User: What chemical problem does this site on Thioesterase-3, from Oceanospirillaceae, pose for a binder?

Model: It combines a strand whose backbone offers hydrogen bonds with a neighbouring helix and loops that mix polar and greasy side chains. A binder has to satisfy the polar groups it covers while fitting against the nonpolar ones. All structures and binding outcomes here are computed, not measured.

User: These are the target and the 84-residue minibinder that serves as the first template.

Target: MSSQIKVRGFHIDVYQHVNNGRYMEFLEEARWEFMDHTGFAEKIAALGLSMVVVNTNINYRRPAVIHDVLDLGIRVAKIGSKSAVFEQTVTRQKDGATEMVVDATVTFCVMDPVAEKAVPLEGEIRTILEQVAEEAGA

Starting binder: SENLSEEEALRLFRELVDELMRIANRAFGGGGSVTVTQTLTPDKDGDNRVEVSEDNEDPNTRIYTARMTTPRAVYTMRVRIERR

This is the structural model for those sequences.
Amino acid sequence: MSSQIKVRGFHIDVYQHVNNGRYMEFLEEARWEFMDHTGFAEKIAALGLSMVVVNTNINYRRPAVIHDVLDLGIRVAKIGSKSAVFEQTVTRQKDGATEMVVDATVTFCVMDPVAEKAVPLEGEIRTILEQVAEEAGA
Amino acid sequence: SENLSEEEALRLFRELVDELMRIANRAFGGGGSVTVTQTLTPDKDGDNRVEVSEDNEDPNTRIYTARMTTPRAVYTMRVRIERR
Repeated sequence: MSSQIKVRGFHIDVYQHVNNGRYMEFLEEARWEFMDHTGFAEKIAALGLSMVVVNTNINYRRPAVIHDVLDLGIRVAKIGSKSAVFEQTVTRQKDGATEMVVDATVTFCVMDPVAEKAVPLEGEIRTILEQVAEEAGA
Repeated sequence: SENLSEEEALRLFRELVDELMRIANRAFGGGGSVTVTQTLTPDKDGDNRVEVSEDNEDPNTRIYTARMTTPRAVYTMRVRIERR
């Protein structure tokens, strides 16, 4: 699953490229679009559960500049026993080639808010995750 | 360590996060390789606390860590900068 953002003047900092904090916002918006598209948050909420991000690792590879068109990619890379991982990318086309701007992993758990515990990714929860991963092209 | 309200701890942590992001932006603009890691760890009995540290063991690598502890969780932001 992917989406695009065109870099505007208000994205640019004093170093004349996209501020690193803006990429965090881009990545978060891409996750929300993924959840809206797949209905993931709604499906988990129907079970009385919620998603919680427990780790984000972001690698800033190349700066982007005004007028760049950034392609935001997201996929479910791993479904473990207690957590799952998104892989997210920010890329651009330049001179006929794809360049990596940012790559990131985001690890999340599914929480039972009553028990205040992460739940194992088993049974119906795991089925939902696997279905969502297939729909998004994981 | 300081005995902070939750509101005070959050304010101080946001300031540290902003400072770490400024450091990351400067390093990336200068051609360095930058990785930012954020972690949330549940903590059931912690007092409010805000800490910052720097690790300079390797002359080609700098690691800055900001940590906020609350009764509900520990939040960590780590910025790793490597020379190109």

How do they meet?

Model: The binder's first strand runs along a target strand, with V34, V36, Q38 and L40 making backbone hydrogen bonds to target Y60, I58, T56 and V54. Between them, binder T35, T37 and T39 hydrogen-bond to target N59, N57 and N55. The binder's first helix lies alongside, where M21 rests on target N20 and M24, N25 bonds to the backbone of target N20, R26 meets target Y15, and F28 covers target Y60 through P63.

User: What happens with A to L at position 24 and R to I at position 26, both in that helix?

Model: The mutant is predicted to bind much worse. In the template, A24 grazes target N20 and R26 lies against target Y15, but the mutant has no reliable pose from which to read new contacts. Leucine may crowd a tight polar spot, though either swap could be responsible.

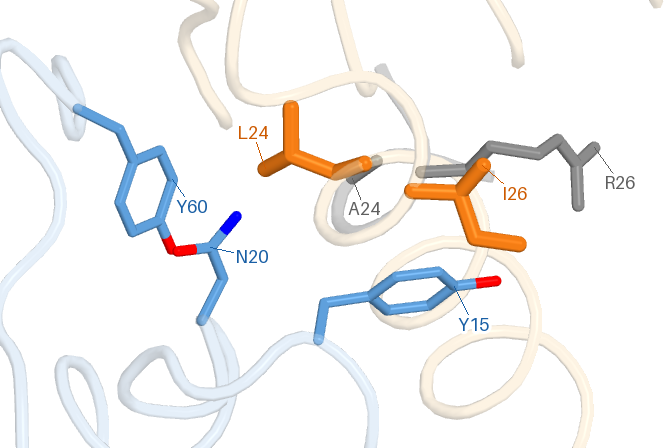
R to I at position 26 and A to L at position 24 are shown near target Y15, N20 and Y60, with old side chains gray, new ones orange and target residues blue. Only one of the repeated predictions is pictured each time, with dashes for its possible hydrogen bonds; some don't hold up in repeat predictions, and the text doesn't count them.

User: How about N to S at position 25, with G to R at position 46?

Model: These swaps are predicted to weaken binding. Serine keeps the hydrogen bond to the backbone of target N20 and touches target Y15, but loses asparagine's packing against N20. The shorter side chain may fill the site less well. Position 46, in a loop, has no lasting target contact either way.

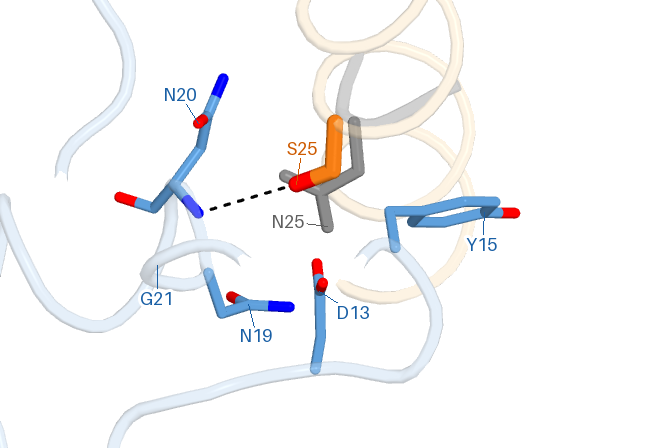
N to S at position 25 is shown with target D13, Y15, N19, N20 and G21.

User: And A to V at position 24, with T to E at position 39?

Model: Predicted binding is far weaker. The mutant cannot be placed with confidence, so the fate of the bond from T39 to target N55 is unknown. As with leucine, a larger greasy group beside target N20 is a suspect, but the new charge on the strand could also matter.

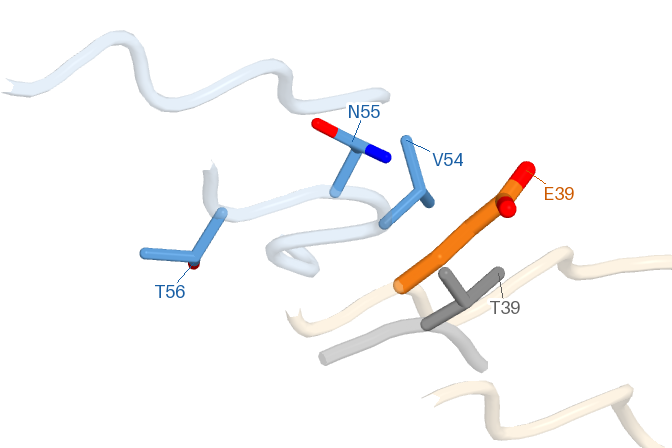
T to E at position 39 is shown with target V54, N55 and T56.

User: What about F to K at position 28 and L to K at position 40?

Model: This pair is predicted to bind worse. K28 hydrogen-bonds to target N20 and the backbone of target V18 and still touches P63, but gives up the ring's packing on target Y60, R61 and R62. K40 keeps its backbone bond to target V54 and leans on target V52. The new polar bonds may not repay the loss of a broad aromatic surface.

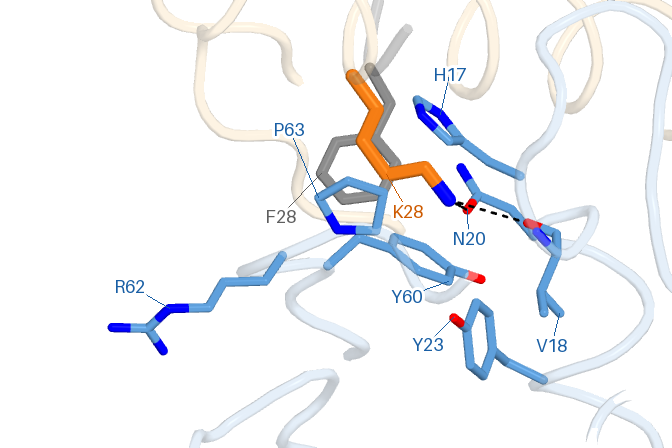
F to K at position 28 is shown with target H17, V18, N20, Y23, Y60, R62 and P63.

User: Suppose N to S at position 25 comes with V to L at position 36.

Model: That is predicted to weaken binding greatly. S25 bonds to the backbone of target N20, and its own backbone bonds to target H17. L36 retains the strand pairing and the contact with target M24, but packs on target I58 instead of Y60. The drop exceeds that of the earlier S25 mutant, hinting that valine fits better, though neither swap appears alone.

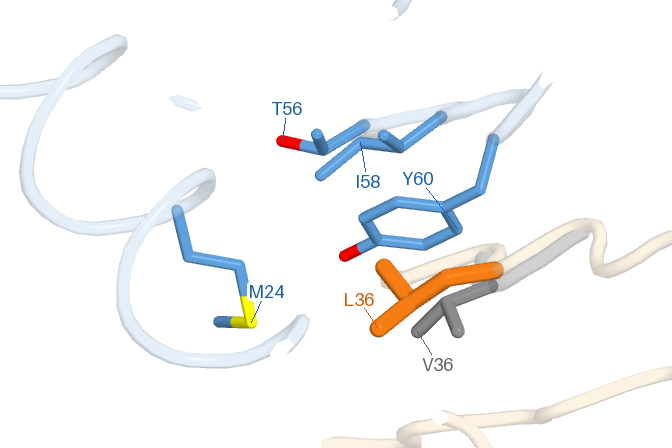
V to L at position 36 is shown with target M24, T56, I58 and Y60.

User: What do N to T at position 25 and L to A at position 40 do?

Model: They are predicted to weaken binding. Threonine, like serine, keeps the bond to the backbone of target N20 without asparagine's packing, and A40 still pairs with target V54. New hydrogen bonds from binder R26 to target Y15 and from the Q38 backbone to target N55 apparently do not make up for the changes.

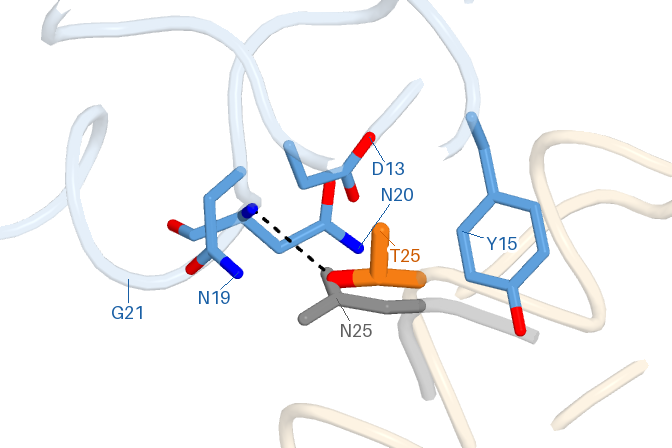
N to T at position 25 is shown with target D13, Y15, N19, N20 and G21.

User: What about V to P at position 36 and T to S at position 39?

Model: The mutant is predicted to bind far worse, and its pose is uncertain. In the template, V36 pairs with the backbone of target I58, and T39 bonds to target N55. Proline has no backbone NH to donate and fits poorly within a strand, making it a likelier cause than the mild change to serine.

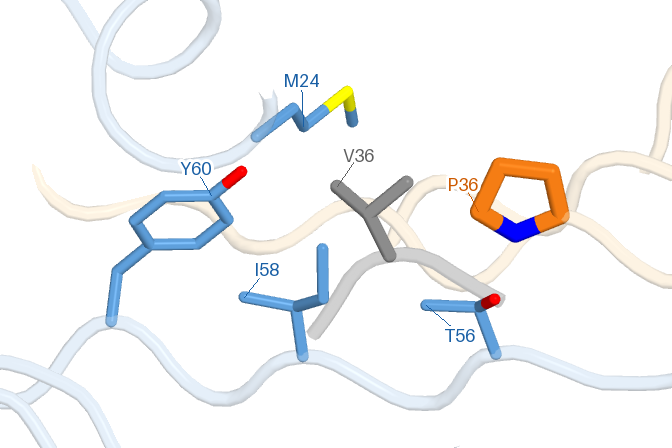
V to P at position 36, laid onto the template's pose, is shown with target M24, T56, I58 and Y60.

User: And A to S at position 24, with P to F at position 42?

Model: These swaps are predicted to strengthen binding, and both enter the template. Where alanine only brushes target N20, serine hydrogen-bonds to it while staying small. In the loop after the first strand, P42 has no steady contact, whereas phenylalanine packs on target M111, whose flexible nonpolar side chain suits a ring. Binder N25 also gains contact with target N19. Either swap, or both, could supply the gain.

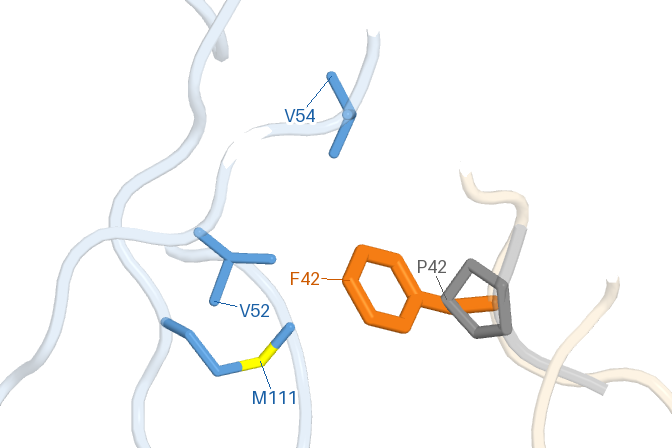
P to F at position 42 is shown with target V52, V54 and M111.

User: On that template, what follows from Q to I at position 38 and V to L at binder position 52?

Model: Binding is predicted to weaken. Q38 now bonds to target T56 through both backbone and side chain. Isoleucine keeps the backbone bond and packs on target M24, but cannot make the side-chain bond, which may be the cost. Binder position 52, in the second strand, stays off the interface.

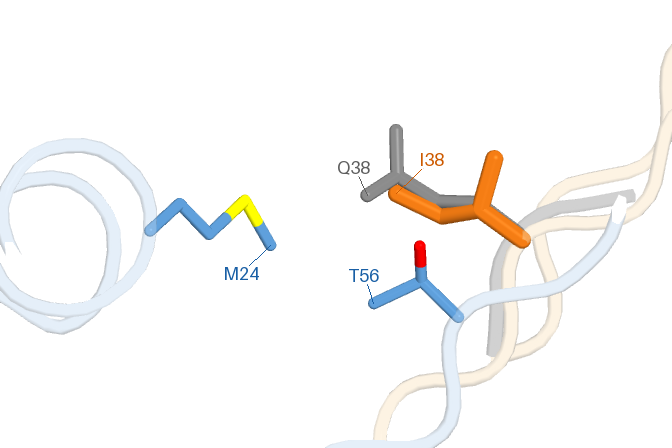
Q to I at position 38 is shown with target M24 and T56.

User: How about T to N at position 39 and V to I at position 74?

Model: Predicted binding is about the same, so the template stands. Asparagine takes over threonine's hydrogen bond to target N55, and position 74, in the fourth strand, has no steady target contact. Added bonds from binder N25 to target N19 and from the Q38 backbone to target N55 bring no evident benefit.

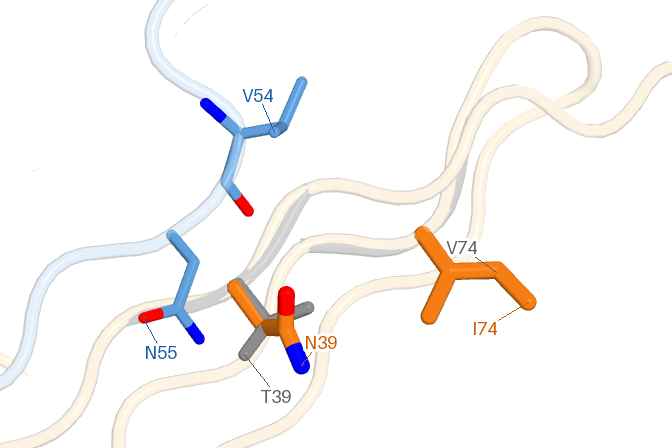
T to N at position 39 and V to I at position 74 are shown with target V54 and N55.

User: What about G to A at position 29 and R to S at position 78?

Model: This mutant is predicted to bind better and becomes the template. Glycine scarcely reaches target H17, while alanine's methyl group rests on target Y15 and may also steady the helix. Position 78 makes no lasting target contact, but binder R72 gains a salt bridge to target E116. The gain comes despite N25 losing target N19 and T39 losing its bond to target N55, and it cannot be assigned to one swap.

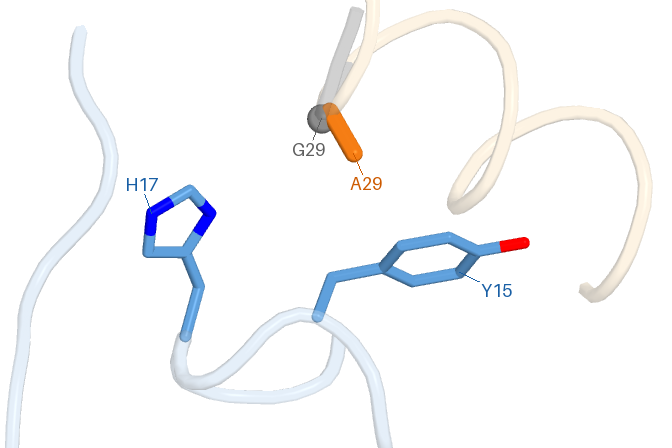
G to A at position 29 is shown with target Y15 and H17.

User: And N to L at position 25, with F to W at position 28?

Model: Together they are predicted to weaken binding sharply. L25 touches target D13 and Y15 but loses both the packing and the hydrogen bond at target N20. W28 keeps phenylalanine's contacts and adds N20, while binder Q38 loses its side-chain bond to target T56. A greasy group in a polar site is a plausible cause, though tryptophan's bulk may contribute.

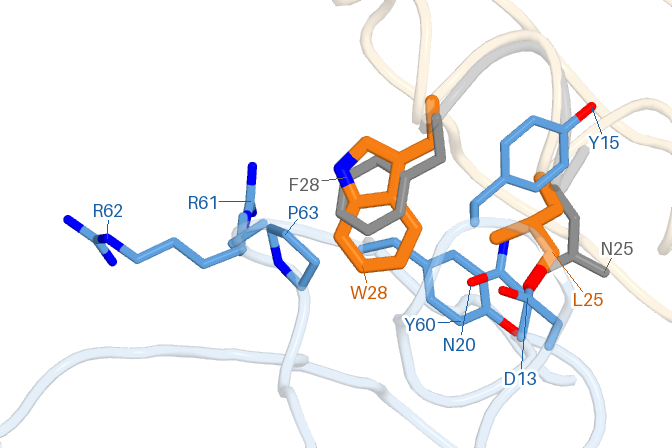
F to W at position 28 and N to L at position 25 are shown with target D13, Y15, N20, Y60, R61, R62 and P63.

User: What happens with A to G at position 29 and L to Q at position 40?

Model: The result is predicted to bind worse. Glycine gives up the packing on target Y15. Q40 still pairs with target V54 and adds a bond to the backbone of target V53, but binder Q38 loses its side-chain bond to target T56, and R72 its salt bridge. This fits a useful role for A29 without isolating it.

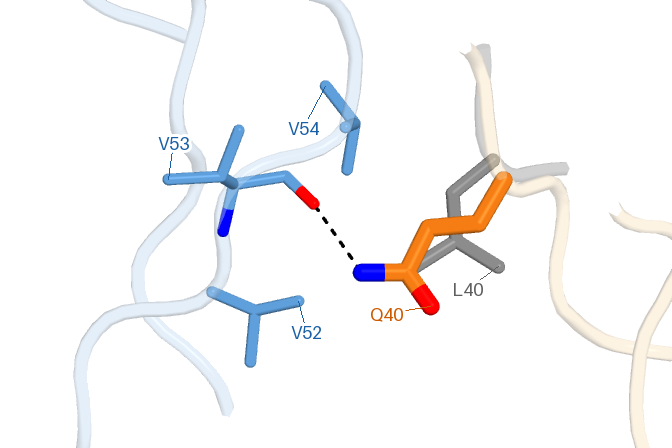
L to Q at position 40 is shown with target V52, V53 and V54.

User: What about L to R at position 10, in the first helix, and G to Y at position 32, in the loop after it?

Model: They are predicted to strengthen binding, and both are carried forward. Neither position has steady contact with the target before or after, so the contacts do not explain the gain.

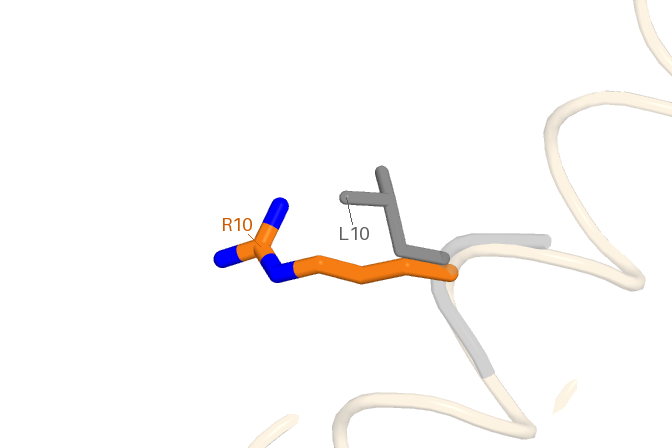
L to R at position 10 is shown, with no target residue close enough to draw.

User: How about N to H at position 25 and T to L at position 35?

Model: Weaker binding is predicted. Histidine keeps asparagine's contacts, adds hydrogen bonds to target D13 and N20, and packs on target D13 and N19. L35 trades threonine's bond to target N59 for packing on target N57 and I58, and the Q38 backbone gains a bond to target N55. The lost bond or a strained fit for histidine might outweigh these additions.

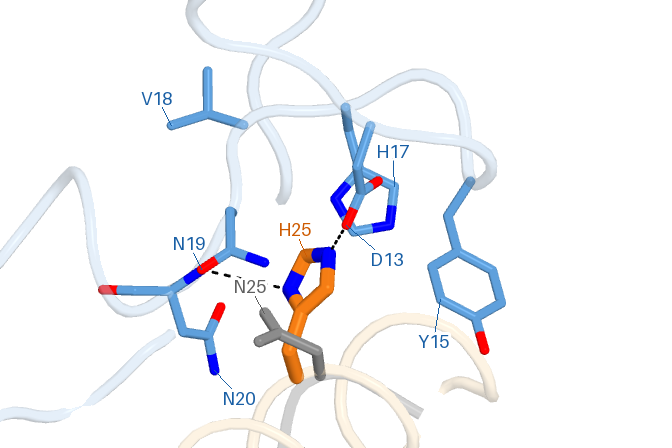
N to H at position 25 is shown with target D13, Y15, H17, V18, N19 and N20.

User: And T to D at position 39, with R to Q at position 84?

Model: Predicted binding is essentially unchanged, and neither swap is kept. T39 now only skims target V54 and N55. Aspartate restores a hydrogen bond to N55, the Q38 backbone also bonds there, and L40 packs on target V54. Position 84, at the binder's end, stays clear of the target. Bonding to N55 seems to matter little.

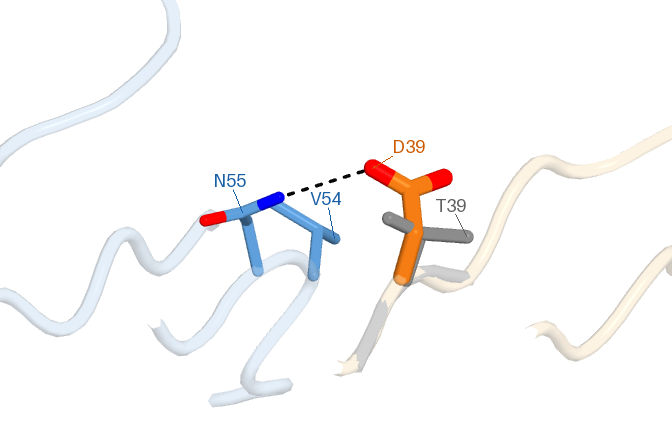
T to D at position 39 is shown with target V54 and N55.

User: Which design comes out best overall?

Model: It is the template carrying R10, S24, A29, Y32, F42 and S78, which has a confidently modelled interface and is predicted to bind far better than the start.

Final binder: SENLSEEEARRLFRELVDELMRISNRAFAGGYSVTVTQTLTFDKDGDNRVEVSEDNEDPNTRIYTARMTTPRAVYTMSVRIERR

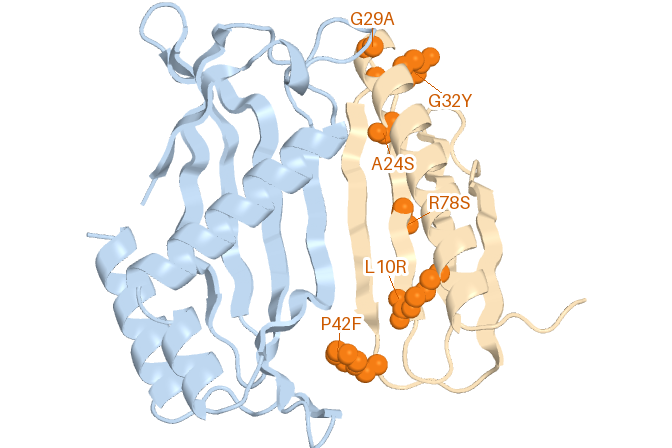
The whole final complex is shown with the target pale blue, the binder pale orange and side chains that differ from the start as orange spheres.

User: So what does this target want from a binder?

Model: Since the swaps come in pairs, the preferences at single positions are inferences. The predictions favor an unbroken strand at binder positions 34 to 40, paired with target Y60 through V54. Along it, they favor valine at 36 against target M24 and Y60, and polar side chains at 35, 37 and 38 for target N59, N57 and T56. Position 39 tolerates threonine, asparagine or aspartate, and no replacement tried improves on leucine at 40.

In the helix, they favor M21 against target N20 and M24, a small polar serine at 24 and asparagine at 25 for target N20, phenylalanine at 28 across target Y60 to P63, and R26 and A29 against target Y15. At the edges, the best design adds a ring at 42 on target M111 and a salt bridge from R72 to target E116.

The predictions argue against larger greasy residues at 24, any tested replacement of N25 or F28, proline or leucine at 36, and trading the polar bonds at 35 and 38 for nonpolar packing. They also caution against judging a swap by its added contacts alone.